Student: The target is an ACB domain-containing protein: MSDLKKQFEKAAKDIMSLADRPDNDTMLRLYGLYKQGSEGDVKGPKPGFFDFVGTAKYEAWEKMAGTDSEQAMKKYVDLVKKLVG

The starting nanobody is: QWQLVESGGGLVQAGGSLRLSCTASGHTLFIEAMGWYRQTAGNEREWVALIDHDGSTSYADSVKGRFTISRDNAKNTVYLQMNSLKPEDTAVYYCAAERLIFDDGKHWGQGTPVTVSS

Co-folded model of the target and the binder:
Amino acid sequence: MSDLKKQFEKAAKDIMSLADRPDNDTMLRLYGLYKQGSEGDVKGPKPGFFDFVGTAKYEAWEKMAGTDSEQAMKKYVDLVKKLVG
Amino acid sequence: QWQLVESGGGLVQAGGSLRLSCTASGHTLFIEAMGWYRQTAGNEREWVALIDHDGSTSYADSVKGRFTISRDNAKNTVYLQMNSLKPEDTAVYYCAAERLIFDDGKHWGQGTPVTVSS
Repeated sequence: MSDLKKQFEKAAKDIMSLADRPDNDTMLRLYGLYKQGSEGDVKGPKPGFFDFVGTAKYEAWEKMAGTDSEQAMKKYVDLVKKLVG
Repeated sequence: QWQLVESGGGLVQAGGSLRLSCTASGHTLFIEAMGWYRQTAGNEREWVALIDHDGSTSYADSVKGRFTISRDNAKNTVYLQMNSLKPEDTAVYYCAAERLIFDDGKHWGQGTPVTVSS
């Protein structure tokens, strides 16, 4: 438990060292897994109509609804490791 | 971690032109969208223009045909070319950017004032 959370927090820092930009689907998956791991199921108001980036982020988090937070943390860590090496 | 720096504001006569610049520095890899907002005293910031990472642009109705947003990816810089300026365009113009993978919301520059005199 504590070990997974430490790995999750490390992964969030490690992503900053990426040399190549992942595609948008991968970046949105990273965001959704991060939010599900950190905060659980999607909550709060959906962004305004012209906030395209905010809407994409909200929808990526929304797609994760129902995923166990520790499972989301594990998936986040695995995806970051795959990207960073 | 990362910063936005605007420039190019000033005083211009109606019908004139200005070009605003905004340069992003620091951890810019994940920026998806950059754009411009403007604000007059006592009002909320109003969206003006947006350019995303793939170069797609969008504009508020009030500036379509007069303003053009463009991007120099090598310099991490976006520009707002403002033509046919009107006194109604007078505002403080803010650069804004948002990254996809972080929960840090929109990041803002300090603003650059634009005054359009009649």

All structures and outcomes here come from computer prediction, not measurement.

Numbering sequentially along each chain, what does I to R at position 101, in the binder's CDR3, do?

Tutor: It ranks far worse. I101 lies against the target's I15, M27 and L30, while the mutant has no reliable pose. That hydrophobic patch probably cannot accommodate a long, charged side chain.

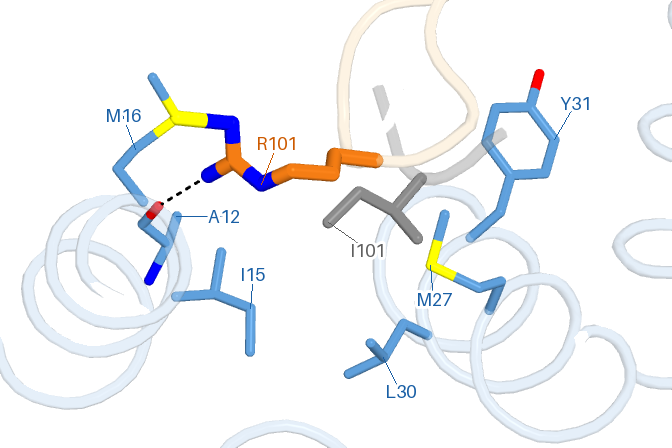
I to R at position 101, old side chain gray and new orange, with target I15, M27 and L30 in blue. Dashes in these pictures mark polar contacts in a single prediction; the text counts only contacts that most of the models share.

Student: What about H to D at position 53, in CDR2?

Tutor: Computed binding goes down. H53 rests against the target's R21. Aspartate might seem a natural partner for arginine, but it gives up the ring's packing surface. The mutant's placement is uncertain, so that explanation is tentative.

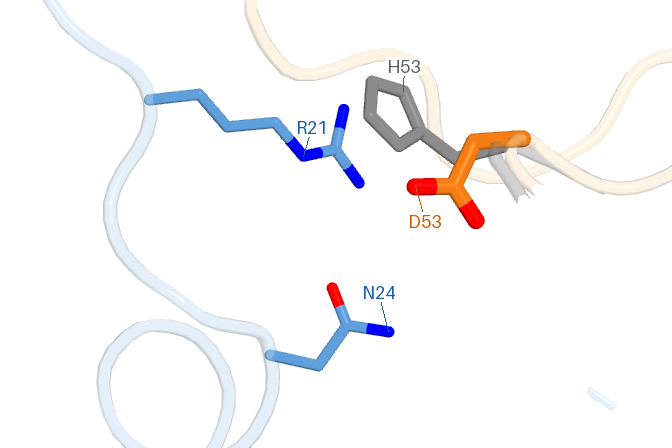
H to D at position 53, with target R21 and N24.

Student: And H to F at position 27, in CDR1, with D to G at position 103?

Tutor: The pair ranks worse. H27 touches the target's M16, while D103 hydrogen-bonds to target Y31 and forms a salt bridge with target K35. Glycine can make neither side-chain bond, but with paired changes and no dependable pose, either could be responsible.

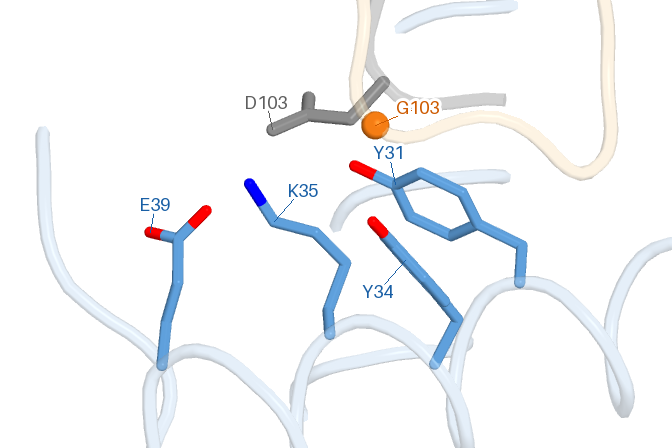
D to G at position 103, with target Y31, K35 and E39.

Student: How does F to I at position 30 fare?

Tutor: It comes out behind in the prediction. The F30 ring sits among the target's I15, L18, P22 and M27. The smaller, branched isoleucine may fill that space poorly, though its own contacts are unresolved.

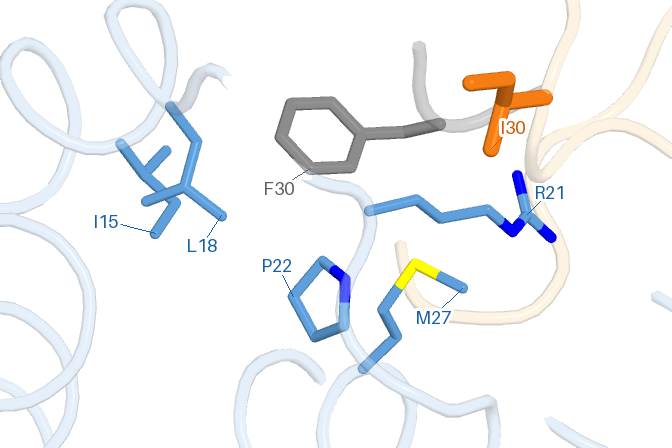
F to I at position 30, overlaid on the earlier pose, with target I15, L18, P22 and M27.

Student: What happens with A to E at position 33?

Tutor: Computed binding goes up, and E33 enters the working design. Alanine only grazes the target's V53, whereas glutamate reaches far enough to pack against it, perhaps outweighing repulsion from nearby target D51. Elsewhere, binder H27 gains a hydrogen bond to the backbone of target M16, and binder F30 and W47 meet target R21 and F49, respectively. Binder L29 loses its hold on the target's L18, D20 and R21.

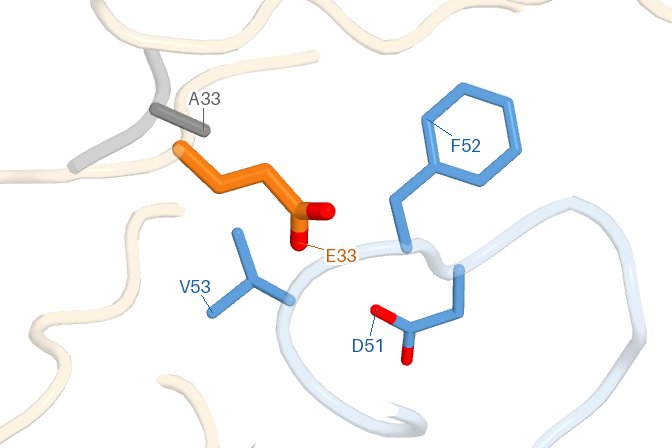
A to E at position 33, with target D51, F52 and V53.

Student: Next, E to L at position 98 with I to Y at position 101?

Tutor: This mutant ranks far worse than the working design. E98 forms a salt bridge with the target's K57, which leucine cannot do, and I101 fits against target M27 and L30, where tyrosine may be too bulky. No trustworthy pose emerges to test either idea.

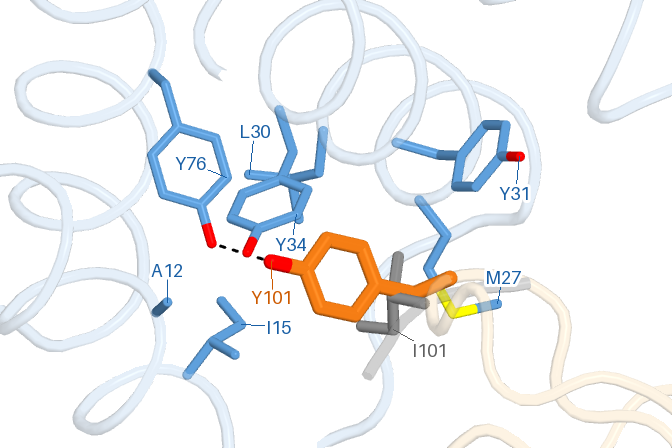
I to Y at position 101, with target M27, L30 and Y31.

Student: And E to L at position 32 with L to Q at position 100?

Tutor: Computed binding drops sharply. E32 pairs with the target's positive R21, and L100 nestles against target N24, M27, L28 and K57. The mutant cannot be placed reliably, but it removes a charge partner and makes a hydrophobic contact polar, and either could hurt.

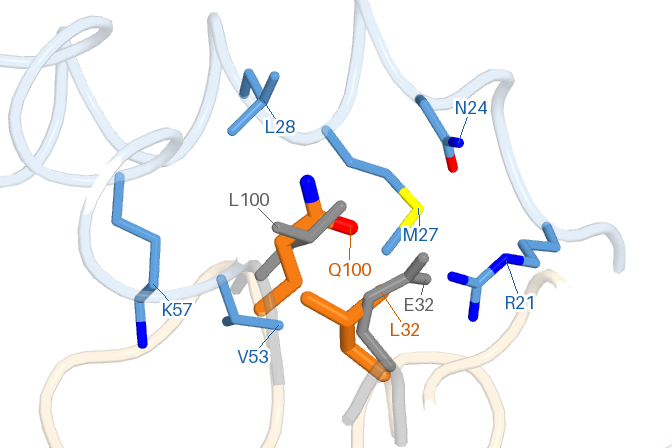
E to L at position 32 and L to Q at position 100, with target R21, M27, L28 and V53.

Student: What does F to I at position 30 do with E33 present?

Tutor: It falls far behind in the prediction. Here F30 lies along the target's loop at L18, D20, R21 and P22. Isoleucine again yields no clear pose, suggesting that the broad ring matters in both settings.

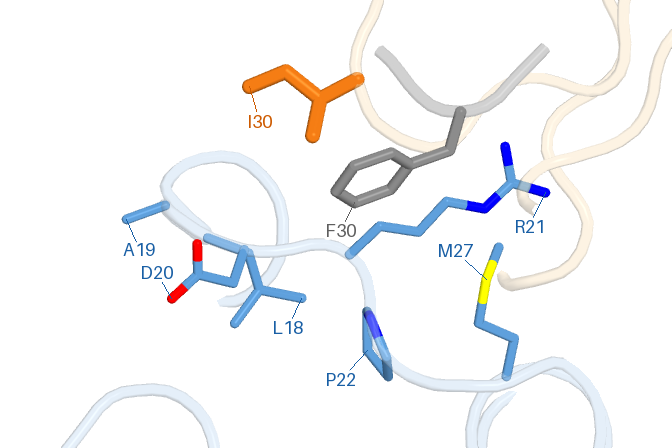
F to I at position 30, with target L18, D20, R21 and P22.

Student: How about R to E at position 99?

Tutor: That ranks better, so the working design takes E99. Both residues make a backbone hydrogen bond to the target's K57, but glutamate adds a salt bridge to it, a plausible source of the gain. Binder L29 also regains its loop contacts and E33 is no longer close to target D51, while binder F30 and W47 let go of target R21 and F49.

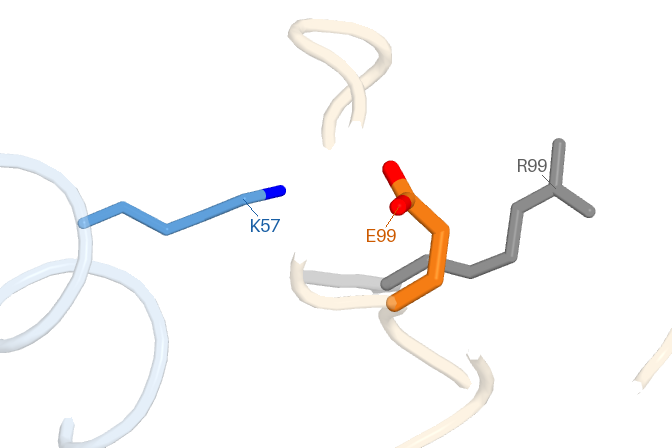
R to E at position 99, with target K57.

Student: And S to R at position 58, in CDR2, with I to V at position 101?

Tutor: Together they come out ahead in the prediction, and both are kept. S58 has no consistent partner, whereas arginine hydrogen-bonds to the backbone of target F50 and leans on target F52. V101 retains isoleucine's contacts with target M27 and L30. The added contacts may help, but neither change is tested alone.

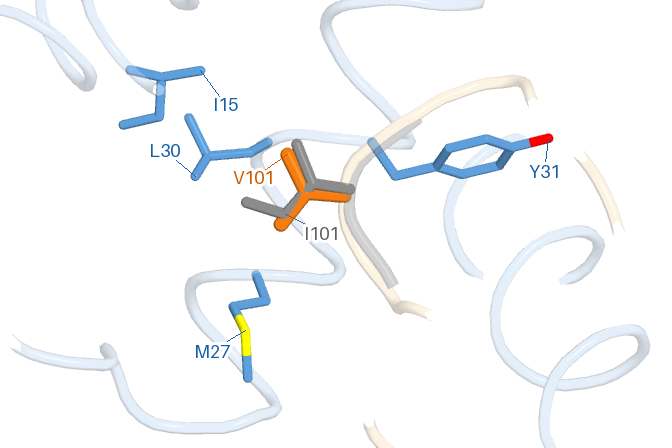
I to V at position 101, with target M27 and L30.

Student: What about L to I at position 29?

Tutor: It ranks about the same, so L29 stays. Isoleucine keeps the contact with target L18 and the backbone hydrogen bond to target R21, but loses packing against target D20 and R21, while binder Q1 now touches target M16. The exact side-chain shape seems to have some leeway here.

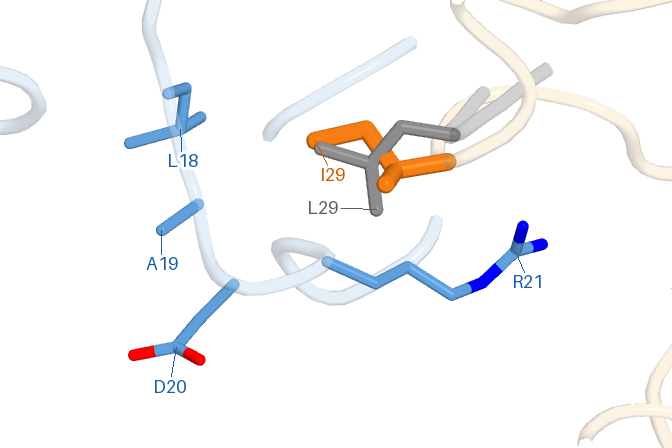
L to I at position 29, with target L18, D20 and R21.

Student: Then R to E at position 58 with E to G at position 99?

Tutor: Computed binding goes down steeply. E58 still touches the target's F52 but loses the hydrogen bond to its F50 backbone. G99 keeps the backbone bond to target K57 without the salt bridge, and binder F30 slips off target P22. Both lost polar links could contribute, as could glycine's flexibility.

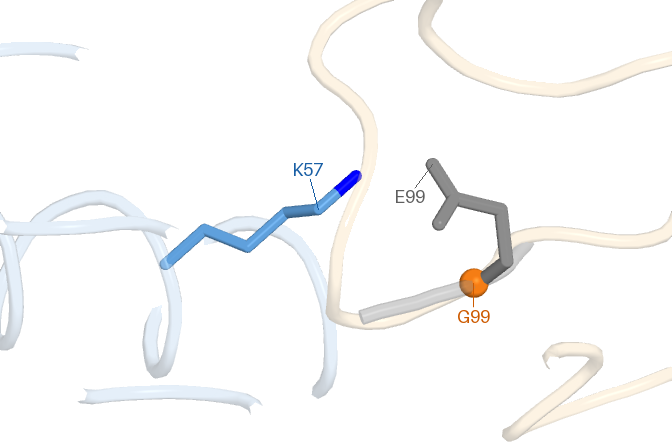
E to G at position 99, with target K57.

Student: How does F to Y at position 30 compare?

Tutor: It comes out level in the prediction, and F30 remains. Tyrosine still meets the target's P22 and M27, and trades packing against target I15 and L18 for a hydrogen bond to the I15 backbone. Set beside the isoleucine mutants, this suggests the aromatic ring is what counts.

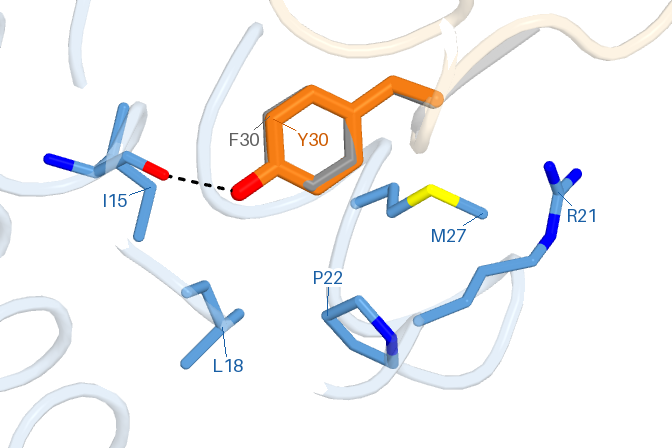
F to Y at position 30, with target I15, P22 and M27.

Student: And F to W at position 102?

Tutor: Computed binding is essentially unchanged, so the working design keeps F102. Either ring covers the target's I15 and M16, and the backbone hydrogen bond to target K57 persists. The larger ring apparently fits but finds no new partner.

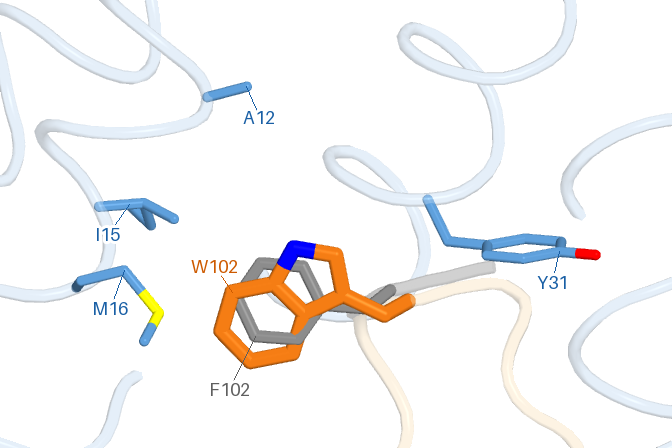
F to W at position 102, with target I15 and M16.

Student: What does K to E at position 106 do?

Tutor: The mutant ranks far worse. K106 forms a salt bridge with the target's D51, while glutamate finds no lasting contact, and binder R58 loses its hydrogen bond to target F50. Reversing the charge probably loosens the grip on that whole target loop.

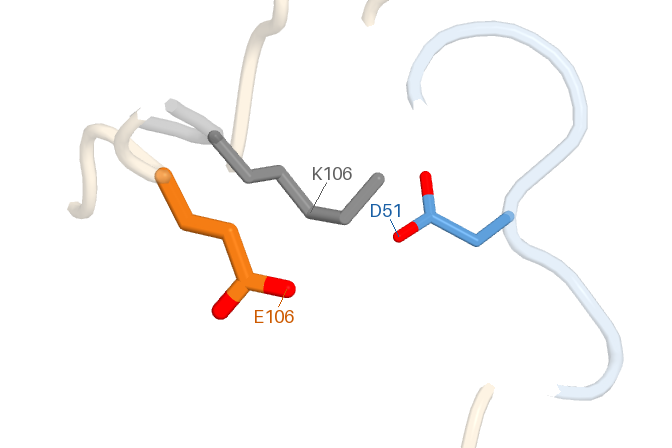
K to E at position 106, with target D51.

Student: And L to Y at position 29 with E to I at position 98?

Tutor: They come out far behind in the prediction. Y29 hydrogen-bonds to the backbone of target D20 and R21 but gives up leucine's contact with target L18, and binder F30 loses target P22. I98 keeps target V53, adds packing against target K57 and removes a like charge near target D51. These mixed shifts do not readily explain so large a drop.

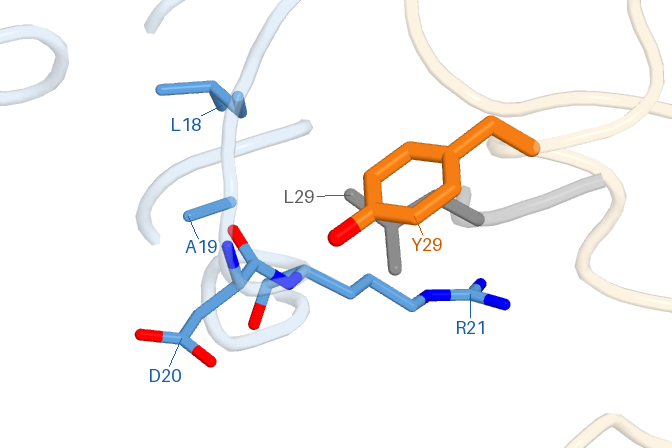
L to Y at position 29, with target L18, D20 and R21.

Student: Which design ranks best overall?

Tutor: The working design with E33, R58, E99 and V101, which ranks far better than the start and has a confidently predicted interface: QWQLVESGGGLVQAGGSLRLSCTASGHTLFIEEMGWYRQTAGNEREWVALIDHDGSTRYADSVKGRFTISRDNAKNTVYLQMNSLKPEDTAVYYCAAEELVFDDGKHWGQGTPVTVSS

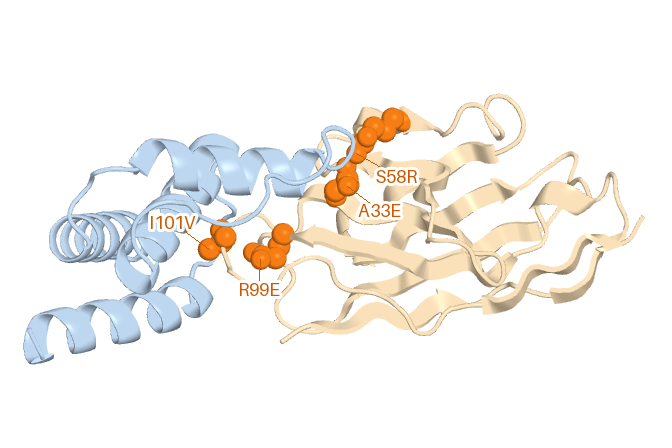
The final complex, target pale blue and binder pale orange, with side chains that differ from the start as orange spheres.

Student: So what does this target want from a binder?

Tutor: The predictions favor a hydrophobic center against the target's I15, M16, M27, L28 and L30: aromatic rings at binder positions 30 and 102, leucine at 100, and a compact aliphatic residue at 101. Around it they favor matched charges, with binder E32 facing target R21, E99 facing target K57, D103 facing target K35, and K106 facing target D51. Binder E33, H53 and R58 extend the contact surface.

The clearest things to avoid are arginine at 101, losing the ring at 30, and an acidic residue at 53 or 106. The predictions also favor keeping E98, although the evidence there, as at 32, 58, 100 and 103, comes only from paired changes.